# Designing a minibinder for CheW

The target is CheW, an adaptor protein in bacterial chemotaxis signalling, from Pseudanabaena sp. PCC 7367. The sequence may cover just one domain.

Target sequence: MSQEYFAVKISHNLRMAIPVMAVGDVLQLQQQEVTPIPNMEPWLLGVNNHKGNLLWVMHLEAFLGLKFTSLINPLTAVVVRSTQSDLDNRQIICIVKGIEDVISFDRRRQRSLPTKLPKRSKSVLAGYTRHQGNTHVVLDPLKLFAVLNPDFTATLAHSA

Starting binder: LILFLFSLVSRAKGYSKEEQNEFLKVAEEEVKRQLREAGFSEEQVEEITEILMKLIREIIEERR

Folding the sequences together gives this model.
Amino acid sequence: MSQEYFAVKISHNLRMAIPVMAVGDVLQLQQQEVTPIPNMEPWLLGVNNHKGNLLWVMHLEAFLGLKFTSLINPLTAVVVRSTQSDLDNRQIICIVKGIEDVISFDRRRQRSLPTKLPKRSKSVLAGYTRHQGNTHVVLDPLKLFAVLNPDFTATLAHSA
Amino acid sequence: LILFLFSLVSRAKGYSKEEQNEFLKVAEEEVKRQLREAGFSEEQVEEITEILMKLIREIIEERR
């Protein structure tokens, strides 16, 4: 019944719990390694060559509709990947304030999100819990990728 | 909203030259299609596609 989550720091007072199955990599990068793409949302910082693949890089706090905290090199990031199916190879680099521990809690002990959270937060989060005195919002990776790429098809996949 | 076409670029490094050219052609067509579906103007589609395809080609042409 308990599940494992990878905890990251979003802001001073807020953490996010990411299901460990949806965590691909943890890395640091310089802002200069992110190639900006014109005409994108402000929270979509650009693309980065990660191990020979071109991944989008997003400012996670800003994506959630929270603050757009200034970035300081080196950027701490976690790669979040889709868990929809074995054919779904989608990944995104999420800039976070810090990396924390793997934590365990029962999914059924999650609380419903506060109504005051931004609409985008509510659209990608499953709930929240408190762990060791800190509030953790729980990411729903399926909802995240549905918001980011609602018309997903497995194009360019060579595993056809 | 966001394109996720790039997850298999590194595999194309192992393709033959002919297969790489076909991969690049398909990738470019799909990038443009997704940008148009997202509502970008033709000028924006061309600008963004040029940047993305340049990066994809650079990855494929890297040694190893």

The target's site spans a loop carrying I37, P38 and M40, strands carrying V47, L54 and W56, and a helical stretch around L148. All structures and binding outcomes here are computed, not measured.

Each variant makes replacements in the binder and is compared with the baseline, the best design so far.

## 1. F4P/L8K

Binder F4 rests against target residues including I92, F145 and L148, and binder L8 against target A157. How would binding shift with F4P/L8K?

Prediction: It would probably not shift. Proline touches only target N149, while lysine's backbone hydrogen-bonds to target N53. The phenylalanine's broad contact appears dispensable here.

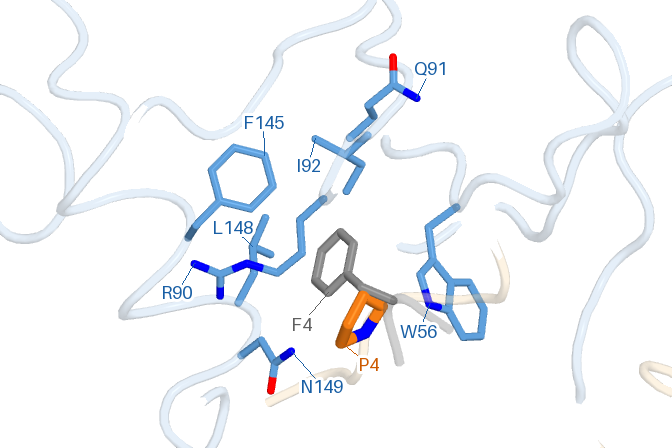
F4P near target I92, F145 and L148, with the old side chain gray, the new one orange and target residues blue. Throughout, dashed lines are the polar contacts of just the one model drawn; the description keeps to bonds found in a majority of the models.

## 2. F4M/L52R

Besides F4, this changes binder L52, which lies against target I37 and V47. How does F4M/L52R bind compared with the baseline?

Prediction: Far more weakly, and no reliable pose emerges. Since position 4 tolerates proline, the likelier cause is arginine's charge on a nonpolar patch.

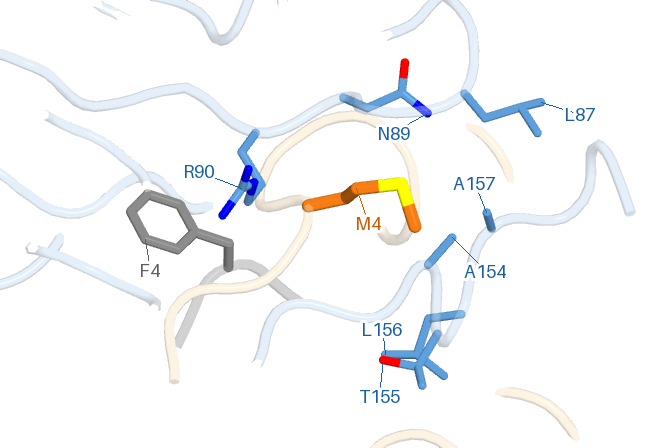
F4M laid onto the baseline pose, near target N89, R90 and L156.

## 3. L3R/E30Q

Binder L3 contacts target W56, and binder E30 grazes target T153 and T155. What happens to binding with L3R/E30Q?

Prediction: It gets weaker. Glutamine finds no lasting partner. Arginine reaches target L148, but binder I2 loses its backbone hydrogen bond there and its contact with target L44. The charge may unsettle this nonpolar stretch.

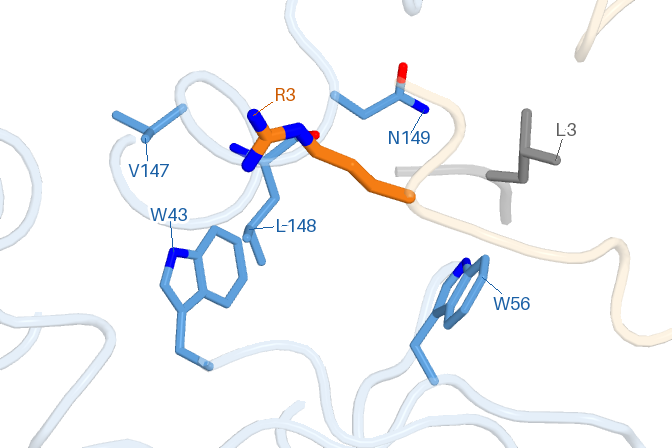
L3R near target W56 and L148.

## 4. F6Y/I48V

Binder F6 brushes target N53 and L54, while binder I48 nestles against target I37, P38 and M40. How would binding shift with F6Y/I48V?

Prediction: It would likely weaken. Tyrosine meets target L156 instead, and the shorter valine loses target M40. Either change could loosen the fit.

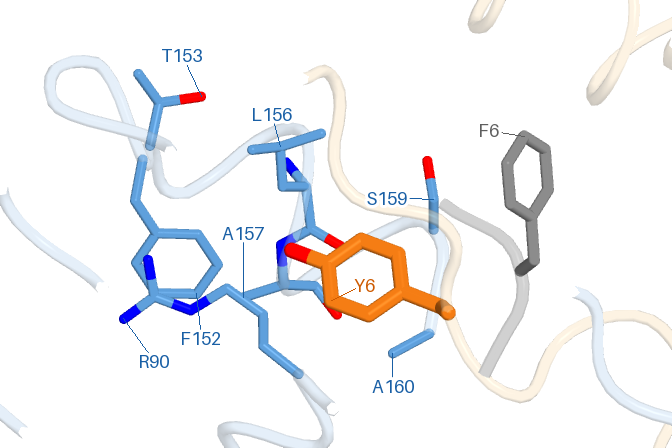
F6Y near target F152 and L156.

## 5. Q34F/I59M

Binder Q34 skims target N149, and binder I59 sits on target N49, G52 and L54. How does Q34F/I59M compare with the baseline?

Prediction: It binds far more weakly. Phenylalanine makes no stable contact. Methionine adds target N53, but binder S7 loses its hydrogen bond there, and binder F4 leaves target I92 and L148. A longer side chain at 59 may displace its neighbours.

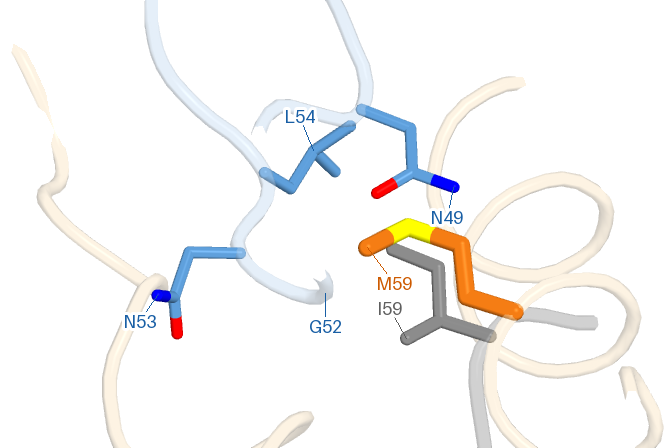
I59M near target N49, G52, N53 and L54.

## 6. L5D/L8K

Binder L5 has no consistent target contact, and binder L8 touches target A157. What happens to binding with L5D/L8K?

Prediction: It improves, making this the baseline. Aspartate settles against target R90, plausibly helped by their opposite charges, while lysine has no steady partner. The pose shifts, and binder L3 takes over from I2 in touching target L44 and pairing with the backbone of target L148.

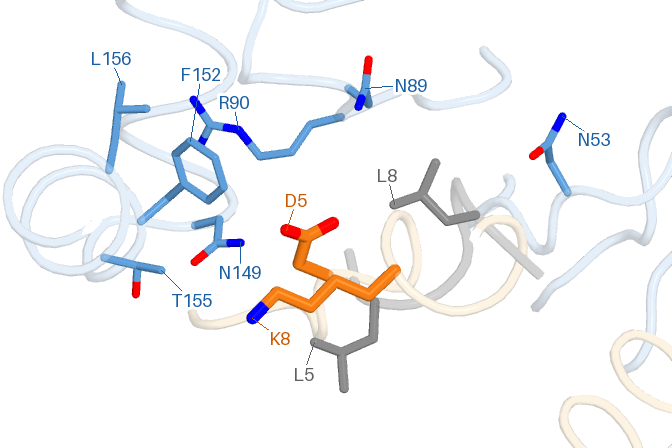
L5D/L8K near target N53, R90 and F152.

## 7. F6M/I59R

Binder F6 now lies on target L54 and W56, and binder I59 on target N49 and L54. How would binding shift with F6M/I59R?

Prediction: It would probably weaken sharply, with no dependable pose. Both replacements put flexible chains beside target L54, one of them charged, and either might spoil the packing.

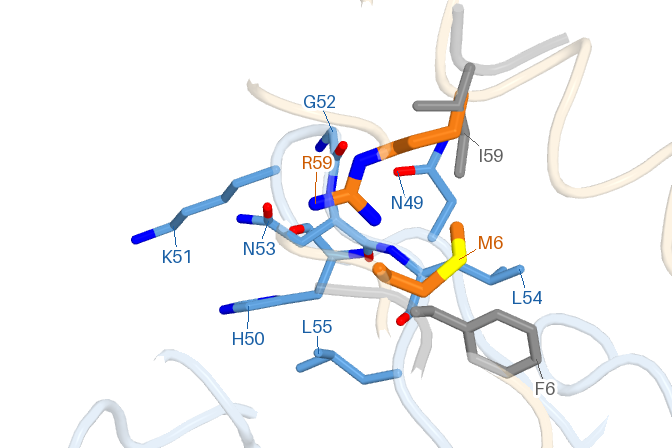
F6M/I59R laid onto the baseline pose, near target N49, G52 and L54.

## 8. D5E/I48L

Binder D5 touches target R90, and binder I48 touches target I37, P38 and M40. How does D5E/I48L compare with the baseline?

Prediction: It binds far more weakly, and its placement is uncertain. Both replacements preserve chemistry, so length or branching may matter, but no contacts are available to explain the drop.

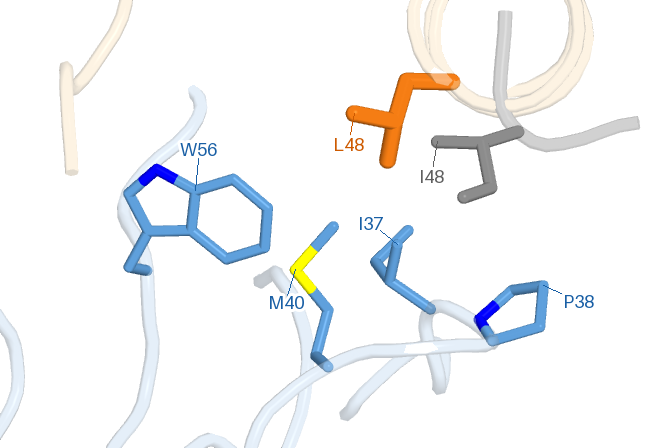
I48L near target I37, P38 and M40.

## 9. L3R/I51T

Binder L3 fits against target L44, W56 and L148, and binder I51 against target P38. What happens to binding with L3R/I51T?

Prediction: It gets much weaker. Arginine gives up that cluster and its backbone hydrogen bonds, merely grazing target T155. Threonine touches target I37 instead of P38. Both arginine variants suggest that position 3 needs a nonpolar side chain.

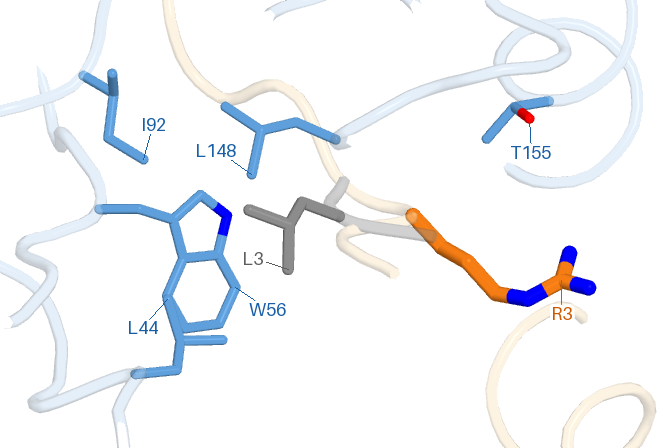
L3R near target L44, W56, L148 and T155.

## 10. F6V/I59V

Binder F6 covers target L54 and W56, and binder I59 meets target N49 and L54. How would binding shift with F6V/I59V?

Prediction: It would probably stay level. The pose moves, placing V6 on target N53 and V59 on target G52 and L54. Binder L1 picks up target L44 and W56, perhaps offsetting the lost ring.

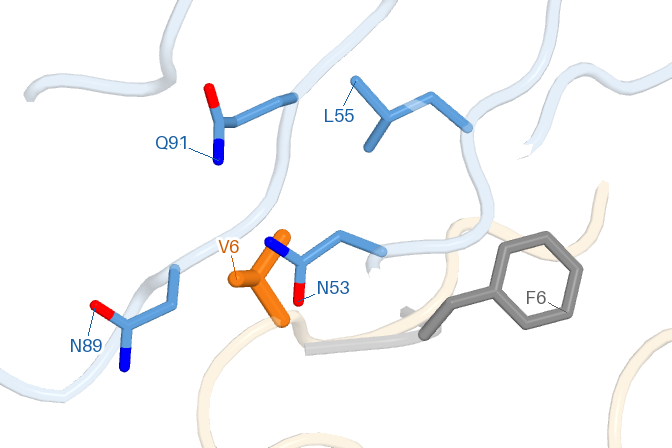
F6V near target N53 and N89, with the old binder laid onto the new pose.

## 11. S10Q/I59Y

Binder S10 hydrogen-bonds to target N53, and binder I59 contacts target N49 and L54. How does S10Q/I59Y compare with the baseline?

Prediction: It binds far more weakly. Glutamine loses the hydrogen bond. Tyrosine gains one to the backbone of target G52, but binder I48 leaves target P38 and binder L55 leaves target L54. Bulk at 59 may dislodge their helix.

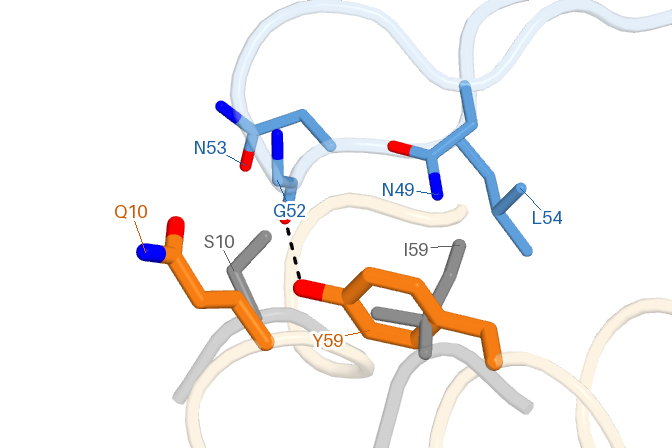
I59Y/S10Q near target N49, G52, N53 and L54.

## 12. L3I/I59V

Binder L3 occupies the patch formed by target L44, W56 and L148, while binder I59 touches target N49 and L54. What happens to binding with L3I/I59V?

Prediction: It improves, and this becomes the baseline. Isoleucine keeps leucine's contacts. Valine retains only target L54, but binder L55 gains target V47 and binder I56 gains target L54. The smaller side chain may let the helix sit closer, although it brings no gain alongside F6V.

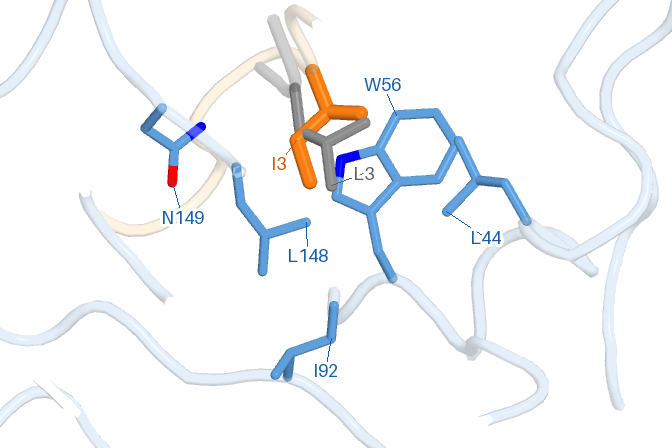
L3I near target L44, W56 and L148.

## 13. L1H/F40Y

Binder L1 brushes target L148 and P150, and binder F40 leans on target N39. How would binding shift with L1H/F40Y?

Prediction: It would probably not shift. Histidine only skims the surface. Tyrosine adds a hydrogen bond to the backbone of target N39, which may be worth little if water serves equally well.

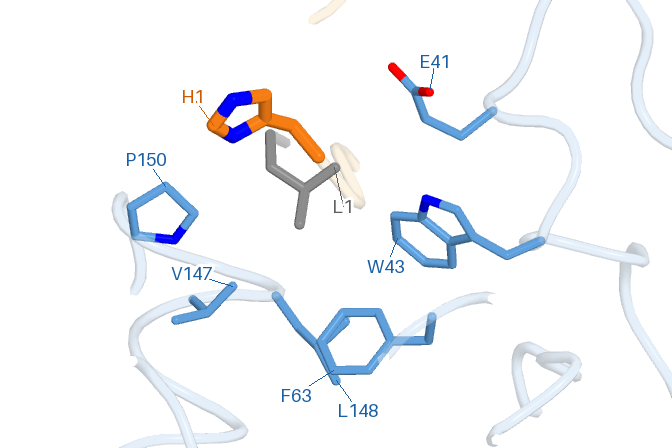
L1H near target W43, L148 and P150.

## 14. F6S/L52N

Binder F6 covers target V47, L54 and W56, and binder L52 meets target I37 and W56. How does F6S/L52N compare with the baseline?

Prediction: It binds far more weakly, without a trustworthy pose. Two polar side chains probably cannot replace the hydrophobic cover around target W56.

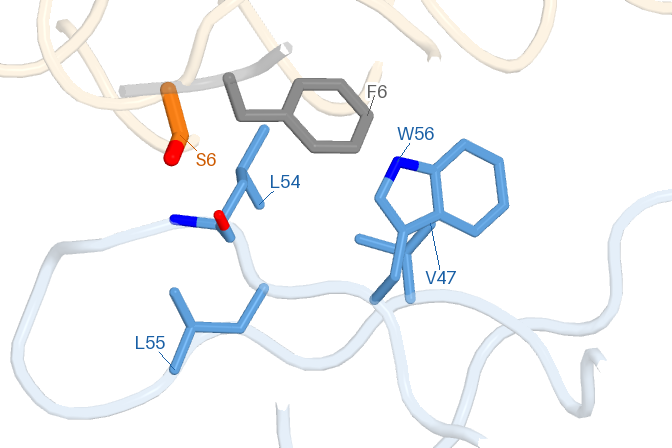
F6S laid onto the baseline pose, near target V47, L54 and W56.

## 15. L1F/I48M

Binder L1 lightly touches target L148 and P150, while binder I48 rests on target I37, P38 and M40. What happens to binding with L1F/I48M?

Prediction: It is roughly unchanged. Phenylalanine stays peripheral. Methionine keeps isoleucine's partners and adds target N39, to which binder Q44 now hydrogen-bonds. Its flexibility may permit a fit that valine and leucine miss.

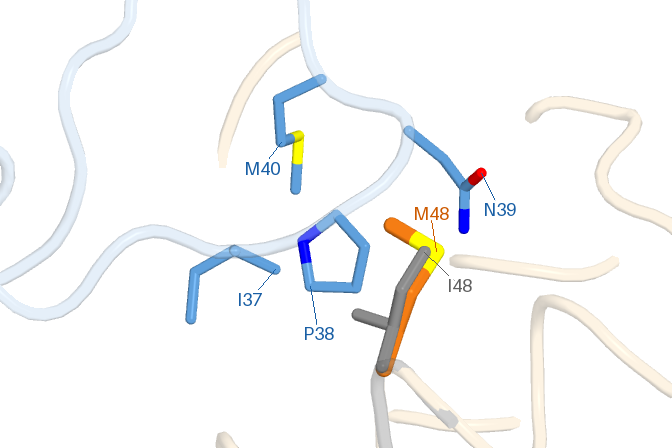
I48M near target I37, P38, N39 and M40.

## 16. L55D/E62G

Binder L55 sits on target T35, V47 and L54, and binder E62 hydrogen-bonds to target N49. How would binding shift with L55D/E62G?

Prediction: It would likely weaken greatly. Aspartate hydrogen-bonds to target T35 but loses V47, and glycine has no lasting contact. The pose shifts, taking binder I3 off target L148. A charge beside nonpolar residues is a plausible cause, as is the lost glutamate bond.

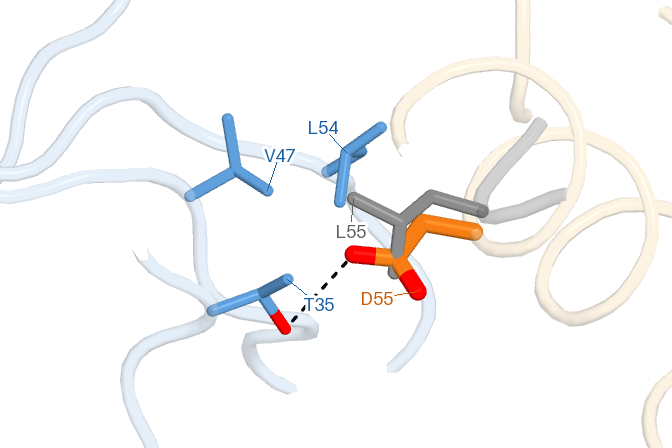
L55D near target T35, V47 and L54.

## 17. L1A/L55Y

Binder L1 grazes target L148 and P150, and binder L55 contacts target T35, V47 and L54. How does L1A/L55Y compare with the baseline?

Prediction: It binds far more weakly. Alanine touches target W43 and V147. Tyrosine keeps leucine's partners, but binder I56 loses target L54. Since position 1 tolerates other replacements, crowding by the ring is the likelier explanation.

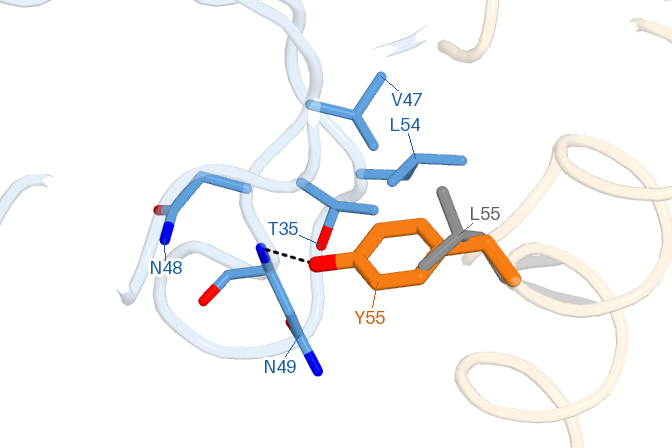
L55Y near target T35, V47 and L54.

## 18. I3L/K8L

Binder I3 lies against target L44, W56 and L148, while binder K8 has no steady partner. What happens to binding with I3L/K8L?

Prediction: Very little. L3 covers the same patch, though without the backbone bond to target L148, and L8 makes no firm contact. This hints that D5 and V59 matter more to the earlier gains.

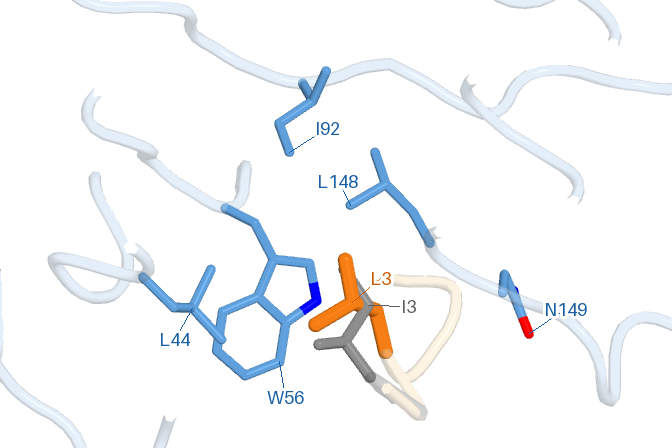
I3L near target L44, W56 and L148.

## 19. R33E/F40Y

Binder R33 has no stable target contact, and binder F40 touches target N39. How would binding shift with R33E/F40Y?

Prediction: It would probably not shift. Glutamate also stays clear of the target, which likely makes the charge reversal harmless. Tyrosine again hydrogen-bonds to the backbone of target N39 without evident benefit.

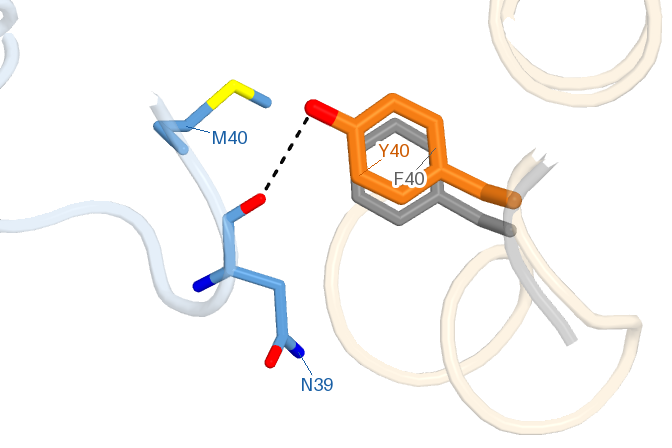
F40Y near target N39 and M40.

## The final design

Variant 12 is the best overall. It carries L3I/L5D/L8K/I59V, has a confidently modelled interface and is predicted to bind far better than the start.

Final binder: LIIFDFSKVSRAKGYSKEEQNEFLKVAEEEVKRQLREAGFSEEQVEEITEILMKLIREVIEERR

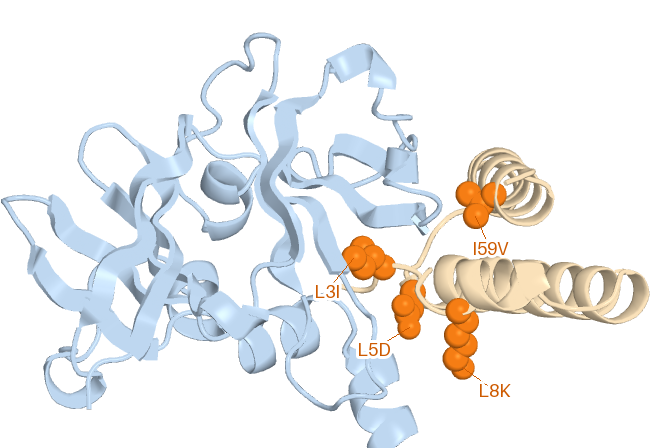
The final complex, with the target pale blue, the binder pale orange and side chains that differ from the start as orange spheres.

## What CheW wants from a binder

Every replacement comes paired with another, so individual preferences remain inferences.

In the binder's opening loop, the predictions favor isoleucine or leucine at 3, against target L44, W56 and L148, and aspartate at 5, beside target R90. Phenylalanine at 6 covers target V47, L54 and W56, although valine is tolerated in a shifted pose.

Along the binder's third helix, they favor well-fitted nonpolar side chains: isoleucine or methionine at 48 and isoleucine at 51 on the target's I37–P38 loop, leucine at 52 and 55 over the neighbouring hydrophobic surface, and compact valine at 59 on target L54. Binder S10 and E62 supply hydrogen bonds to target N53 and N49 that may be worth keeping. Binder positions 1, 8, 33 and 40 appear more forgiving.

The predictions argue against arginine at binder position 3, polar or charged residues at 52, aspartate or tyrosine at 55, and long or bulky side chains at 59. They give little reason to add a hydrogen bond at the expense of nonpolar fit.